Substitutions in a nanobody against a HicB-like antitoxin

The target, a HicB-like antitoxin domain-containing protein from Bacillota: MVVTYPAIFYKDKDSERFVVVFPDLDNGATQGDNETDAYSMAQDFIGTWLYEYYIDKKEFPKSSNIKDLKIEEDEYSDIKSSFKSLVGIDIDDYVKKMDKSIVKKTLTIPSYLNEMGLKTGLNFSKILQDGLKRELNID

The starting binder, a 116-residue nanobody: EVQLVESGGGLVQAGGSLRLFCAASGFTVSDYIMAWLRQAPGKRREWVALIISTGRTFYADSVKDRFTISRDNAKNTVSLQMNSLKPEDTAIYFCARYVRGRGFLWGQGTQVTVSS

Co-folded model of the target and the binder:
């Protein structure tokens, strides 16, 4: 399933970098070292933002009409080189790629943490993965 | 080893201010998109503010003009100045680093409670 969100690509005045802003994703932002990298980072941002919606079978955030987005002036951006674009990913393919290298681990935790985690709806696998990546300094 | 340690949380009256601190180790904060996230009871974790490698900042609509994210590259720290606090700002606040393919990876968090 292909999903699209309109984004604003702000060109940095003093470099090839772009900042990408998604109004429909709570004005979330990402960046890339150049135009191509910024598009790739924008696709990644959509995928990581929608991952939990996808897994939980929740309705995705609404996608605005690109015509309604406004490029705003600021002191950092070369507005003449900045632009609006639709950014799209195949969310099924994105999730499959994220899941392909998953292994099962049998672990023990204190029962009070298990009970509290279940009661609040925590995703134990995501918490473990985030902790491991942080400890391993993996990008 | 990569670590993010949040501090500065506490109990504050509505209309008050707090400043949160995040000490980072194992990486250079100016090389990454750094953010503050928050999670209120019974709600999804949401982003609050972020700062990119150039120092440019972005804010969620709910905190715009009240919160200020800043970075001290010499100390390798990120801060969140929170002004005009409301009871709806009550949450656990997390310092986070954005990682391609993973999204935001966060620390243990610090509790902020805003009483009316």

All structures and outcomes here were computed, and none was measured in an experiment. Residues are numbered sequentially along each chain, not by an antibody scheme.

In the starting model, the binder's CDR1 and CDR2 lay against target strands carrying V19, A29, T30 and Q31, with CDR2 also reaching loop residues R17, D74 and Y76. CDR3 met the target helix bearing S40, M41, D44, F45 and T48. From the framework, W47 rested against target D26, N27, G28 and W49. Each step modified the best design so far, called the template.

Step 1. Following R56Y+F58W, the binder was predicted to bind far more weakly. In CDR2, R56 had formed a salt bridge with target D74 and leaned on Y76, while F58 had covered target V19 and A29. The variant could not be placed reliably on the target, so there were no new contacts to interpret. The starting design remained the template.

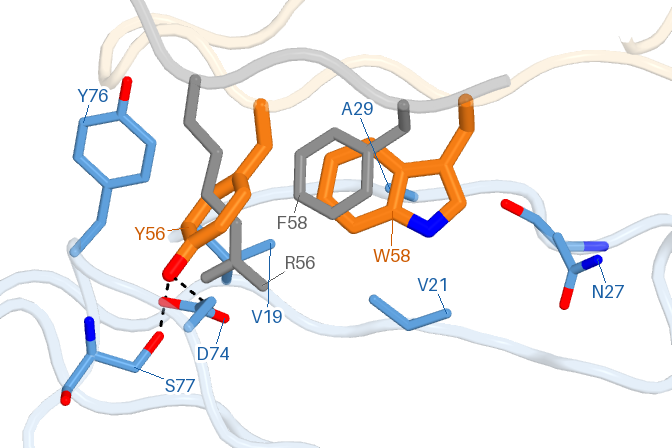
R56Y+F58W near target V19, A29, D74 and Y76, with old side chains gray, new ones orange and target residues blue. Each close-up shows one of several predicted models, with close polar atoms joined by dashes; the text follows the consensus of the predictions, so the two can differ.

Step 2. The R102H+F104Y variant's predicted affinity was higher than the template's. Both positions lay at the CDR3 fringe of the interface. R102 had grazed target T48 and M98, and histidine grazed only M98. Y104 brushed target A29 and F45, where phenylalanine had made no lasting contact. Binder W47 also lost its hydrogen bonds to target D26, so the contacts did not readily explain the gain. Both substitutions were carried forward.

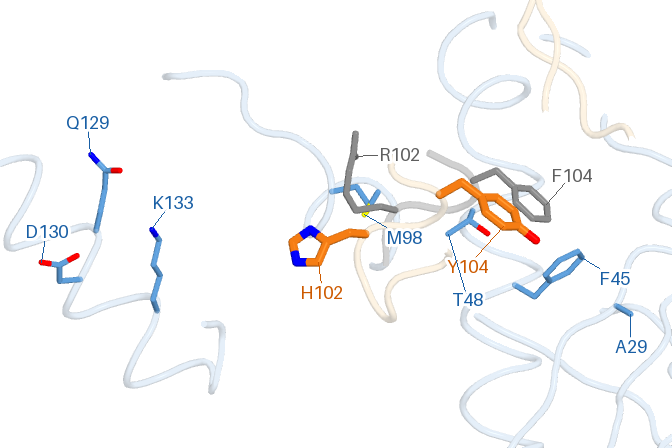
R102H+F104Y with target A29, F45, T48 and M98.

Step 3. Once S53T+Y98R was made, the modelled interaction was undermined. In CDR2, threonine kept serine's hydrogen bond to target Q31 but lost that to R17. In CDR3, Y98 had packed against target M41 and hydrogen-bonded to D44; arginine instead paired with D44 and lay against F45. A salt bridge may have been poor compensation for the ring, though either substitution could have been responsible. Neither was kept.

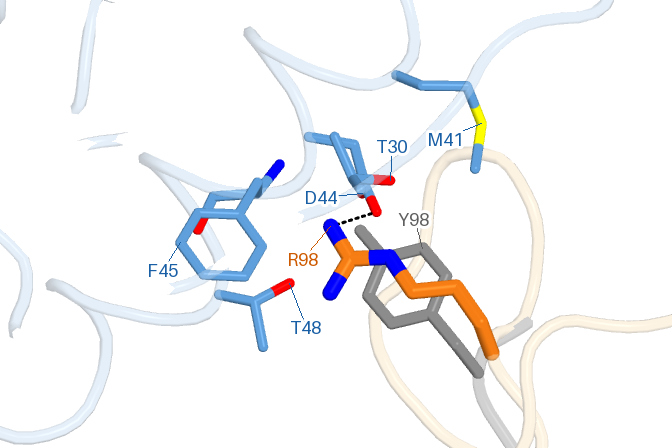
Y98R with target M41, D44, F45 and T48.

Step 4. Against the template, I52V+T54N won on predicted binding. In CDR2, I52 had only skimmed target V19 and Q31, whereas the smaller valine settled onto V19. Position 54 exchanged packing against target R17 for contact with D12 and Y76, including a hydrogen bond to D12. Binder R56 also reached target Y10, suggesting a better seating of the whole loop. This became the template.

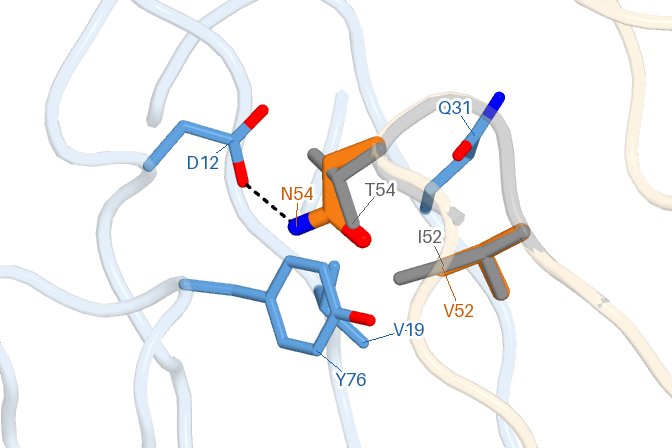
I52V+T54N with target D12, V19, Q31 and Y76, the old binder laid onto the new pose.

Step 5. Following R56Y+F58I, computed binding was much weaker. Y56 still lay against target D74 and Y76, but lacked arginine's salt bridge and its contact with Y10. F58 had covered a hydrophobic patch of target V19, V21 and A29, which isoleucine left for the polar N27. Either loss could have mattered, and the pair was dropped.

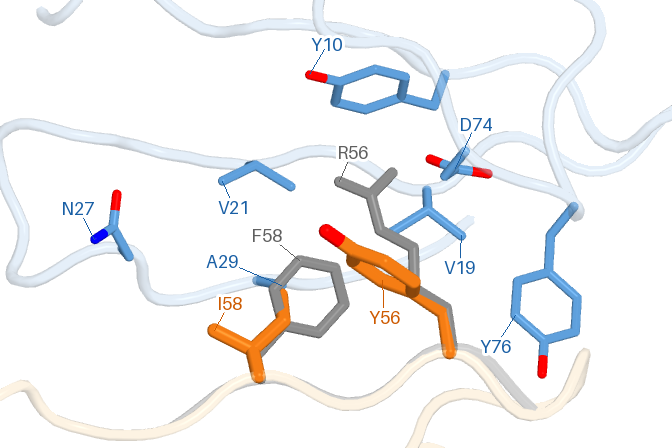
R56Y+F58I with target Y10, V19, V21, N27, A29, D74 and Y76.

Step 6. The N54T+Y104F variant's predicted affinity was far lower than the template's. Both substitutions restored starting residues. Threonine lost asparagine's hydrogen bond to target D12 and sat only loosely near D12 and Y76, while binder V52 came off target V19. Neither ring at 104 held a steady contact. The visible damage was thus in CDR2, although a cost at 104 could not be excluded. The template stood.

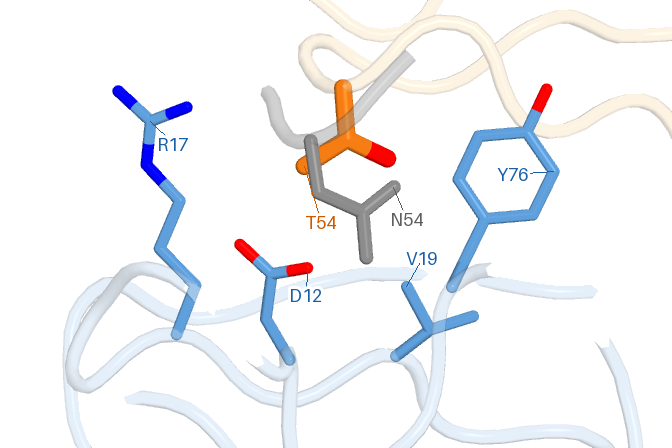
N54T with target D12, R17, V19 and Y76.

Step 7. Once R56N+G103E was made, the modelled interaction was roughly preserved. N56 retained target Y76 but gave up Y10 and the D74 salt bridge. In CDR3, G103 had brushed target T48, and glutamate found no stable partner. Target D44 lost hydrogen bonds from binder Y98 and G101 but gained a salt bridge with binder R100. The bridge to D74 was apparently dispensable here, or its loss was offset. The template was unchanged.

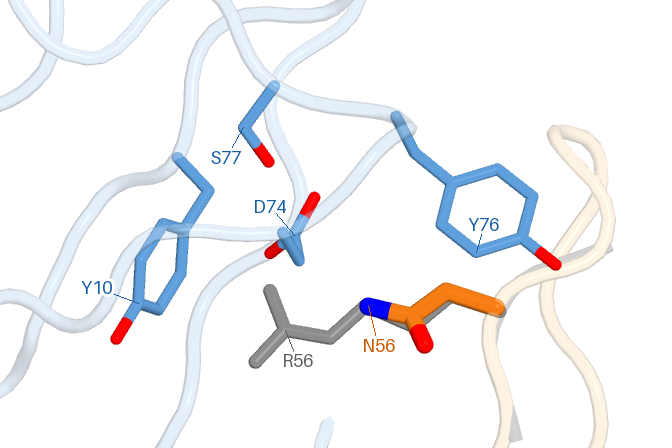
R56N with target Y10, D74, Y76 and S77.

Step 8. Against the template, I33Q+F58I lost heavily on predicted binding. I33 in CDR1 had rested on target T30 and Q31; glutamine stayed on T30 and hydrogen-bonded to it and to the A29 backbone. I58 scarcely reached the target V19, V21 and A29 patch that phenylalanine had covered. The new polar bonds perhaps could not repay the lost hydrophobic burial, and both substitutions were discarded.

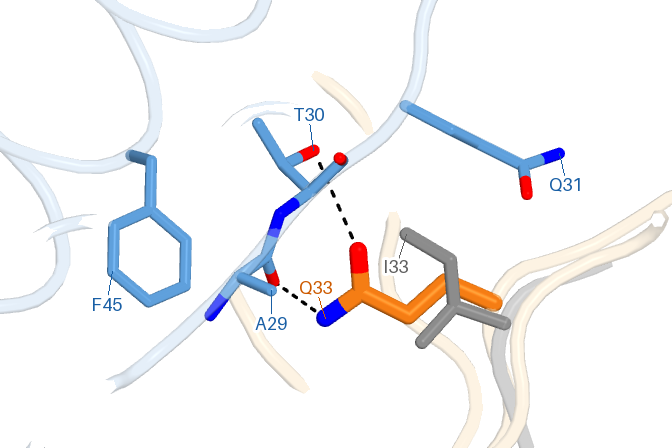
I33Q with target A29, T30, Q31 and F45.

Step 9. Following R56Y+G101V, the binder was expected to bind far more weakly. Tyrosine again lost target Y10 and the salt bridge to D74. In CDR3, valine preserved glycine's backbone hydrogen bond to target D44, although a branched side chain may have strained the loop. The two effects could not be separated, and the template stayed.

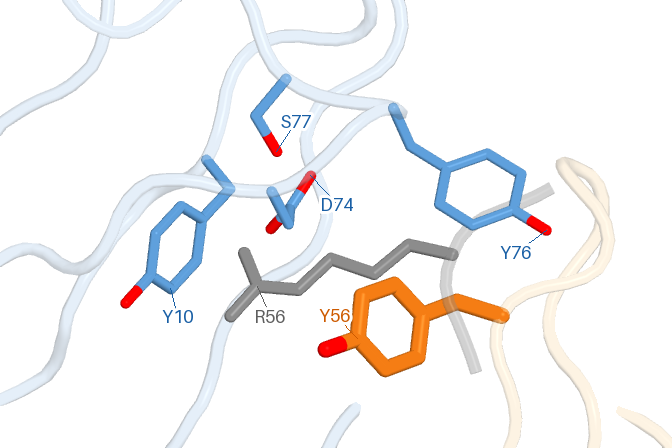
R56Y with target Y10, D74, Y76 and S77.

Step 10. The N54S+R56S variant's computed affinity was much lower. S54 lost asparagine's hydrogen bond to target D12 and hardly reached Y76. S56 hydrogen-bonded to target D74, but without arginine's charge or its packing against Y10 and Y76. Shortening both side chains probably left too little of CDR2 against these residues. Neither serine was retained.

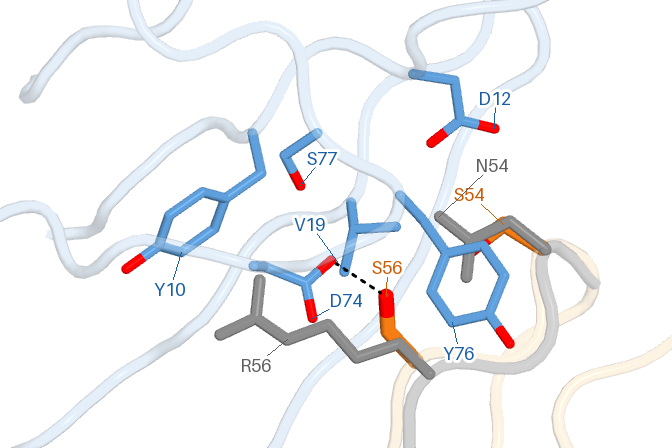
N54S+R56S with target Y10, D12, D74 and Y76.

Step 11. Once R100Y+H102R was made, the predicted interaction was strengthened. Y100 in CDR3 kept arginine's hydrogen bond to target S40 and its packing against M41, while trading the D37 salt bridge for packing against D44. The restored R102 only skimmed target T48 and M98, much as histidine had skimmed T48. A ring lying along the helix seemed the likelier benefit, though it was not tested alone. Both entered the template.

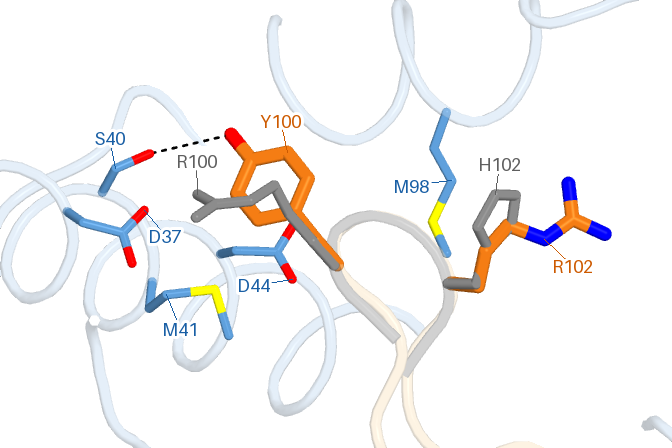
R100Y+H102R with target D37, S40, M41, D44 and M98.

Step 12. Against the template, N54W+G103T lost by a wide margin on modelled binding. Tryptophan lay across target D12, R17 and V19, giving up asparagine's D12 hydrogen bond and Y76 contact. T103 lost glycine's glancing contact with target T48, and binder W47 came off target G28. The indole may have been too bulky, or threonine may have disturbed CDR3. The pair was set aside.

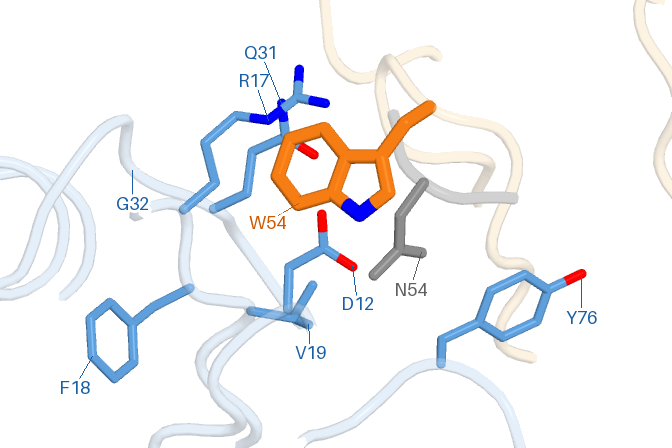
N54W with target D12, R17, V19, Q31 and Y76.

Step 13. Following V52S+Y104F, predicted binding was far weaker. Serine still touched target V19, but put a hydroxyl against a nonpolar side chain that valine had matched. F104 lost tyrosine's faint contact with target A29, and binder R56 left target Y76. A new salt bridge from binder D31 to target R17 evidently did not compensate, and the template was kept.

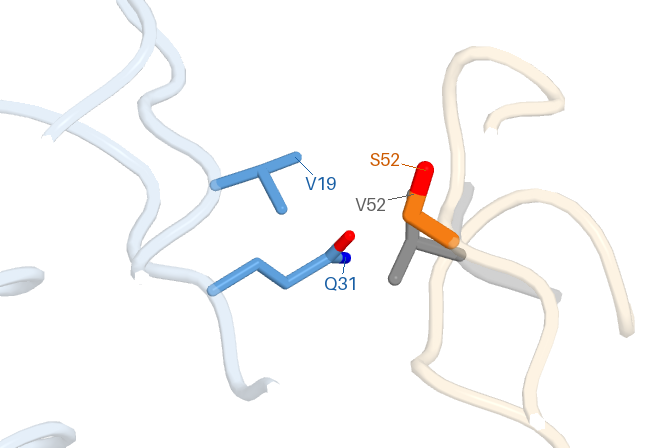
V52S with target V19 and Q31.

Step 14. The L50R variant's expected affinity was lower than the template's. This CDR2 leucine had packed against target A29, whereas arginine hovered near G28, A29, F45 and W49 without settling, and binder W47 lost target G28. This largely nonpolar surface presumably offered little to a charged side chain. Leucine stayed.

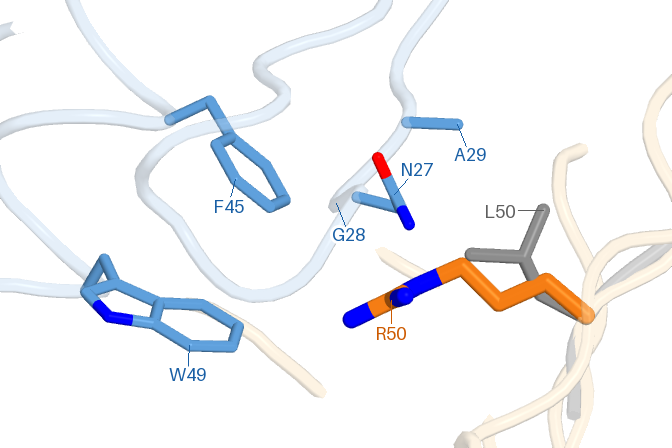
L50R with target G28, A29, F45 and W49.

Step 15. Once Y98F+G101A was made, the modelled interaction was severely undermined. Y98 had packed against target M41 and F45 and hydrogen-bonded to D44, T48 and the helix backbone; phenylalanine merely grazed T30. A101 pressed against target D44, and its backbone hydrogen bond moved from D44 to T48. Binder L50 also left target A29. The missing hydroxyl, the added methyl or both probably shifted CDR3. Neither was adopted.

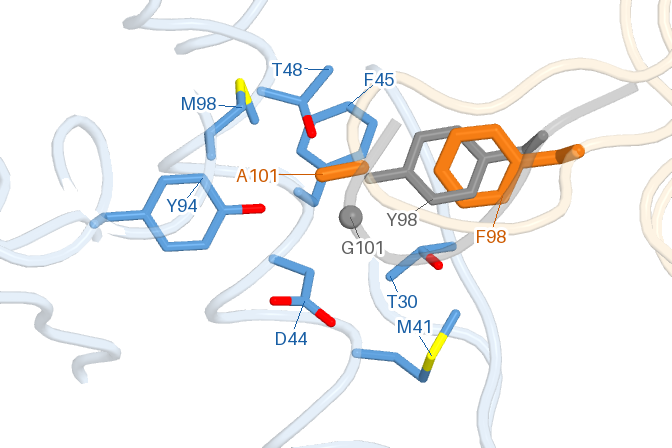
Y98F+G101A with target T30, M41, D44, F45 and T48.

Step 16. Against the template, I33V+R56P lost badly on computed binding. Valine retained isoleucine's contacts with target T30 and Q31. Proline kept target Y76 but lost Y10 and D74, and binder N54 slipped off target Y76. That made proline, which also constrains the backbone, the more plausible cause. The template did not change.

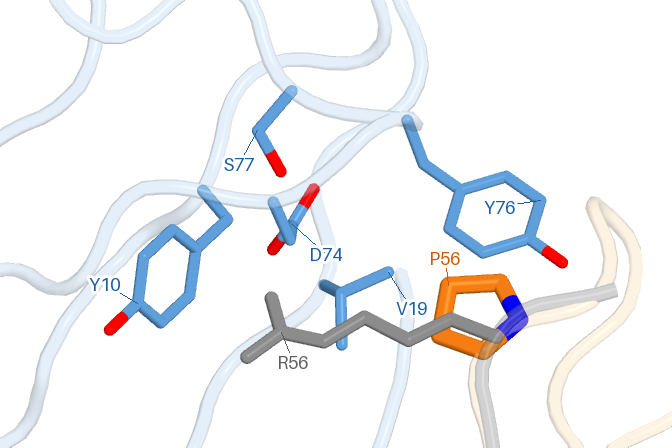
R56P with target Y10, D74, Y76 and S77.

Step 17. Following N54F, the binder was predicted to bind more strongly. Phenylalanine gave up the hydrogen bond to target D12 and the contact with Y76, but spread over D12, R17, V19 and Q31. Binder V52 moved from target V19 to Q31, binder R56 exchanged target Y10 for a hydrogen bond to S77, and framework R45 gained a salt bridge with target E52. Broad packing by a flat ring, with these adjustments, apparently outweighed the lost bond. N54F was kept.

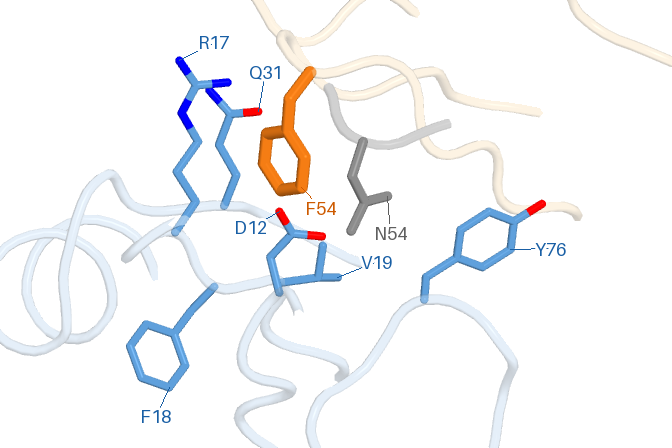
N54F with target D12, R17, V19, Q31 and Y76.

The best design overall came from step 17 and differed from the start by I52V+T54F+R100Y+F104Y. It was predicted to bind far better than the starting nanobody, with a confidently modelled interface.

Its sequence: EVQLVESGGGLVQAGGSLRLFCAASGFTVSDYIMAWLRQAPGKRREWVALIVSFGRTFYADSVKDRFTISRDNAKNTVSLQMNSLKPEDTAIYFCARYVYGRGYLWGQGTQVTVSS

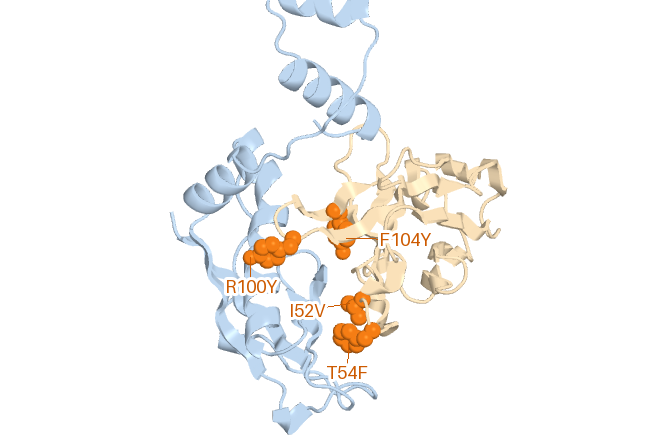
The whole final complex, with the target pale blue, the binder pale orange and side chains that differ from the start as orange spheres.

Against the target's strands and neighbouring loops, the predictions favored a largely hydrophobic CDR2. The cleanest evidence came from single substitutions: leucine over arginine at binder position 50, facing target A29, and phenylalanine over asparagine at 54, facing target D12, R17, V19 and Q31. Paired substitutions suggested a small nonpolar residue at 52 and phenylalanine at 58, with I33 of CDR1 retained over target T30 and Q31. Arginine was the safest choice at 56, beside target D74 and Y76, although a pair containing asparagine tied with it.

Along the target helix, the predictions favored tyrosines at binder 98 and 100, able both to pack and to hydrogen-bond, and glycine at 101. Tyrosine at 104 accompanied the better designs for no clear structural reason. The framework, never varied, supplied W47 against target D26, G28 and W49, and arginines opposite target E52 and D56. Besides arginine at 50, the predictions disfavored designs with serine at 52; serine, threonine or tryptophan at 54; tyrosine, serine or proline at 56; or replacements for F58, Y98 or G101. Those changes all came in pairs, so their individual costs remained uncertain.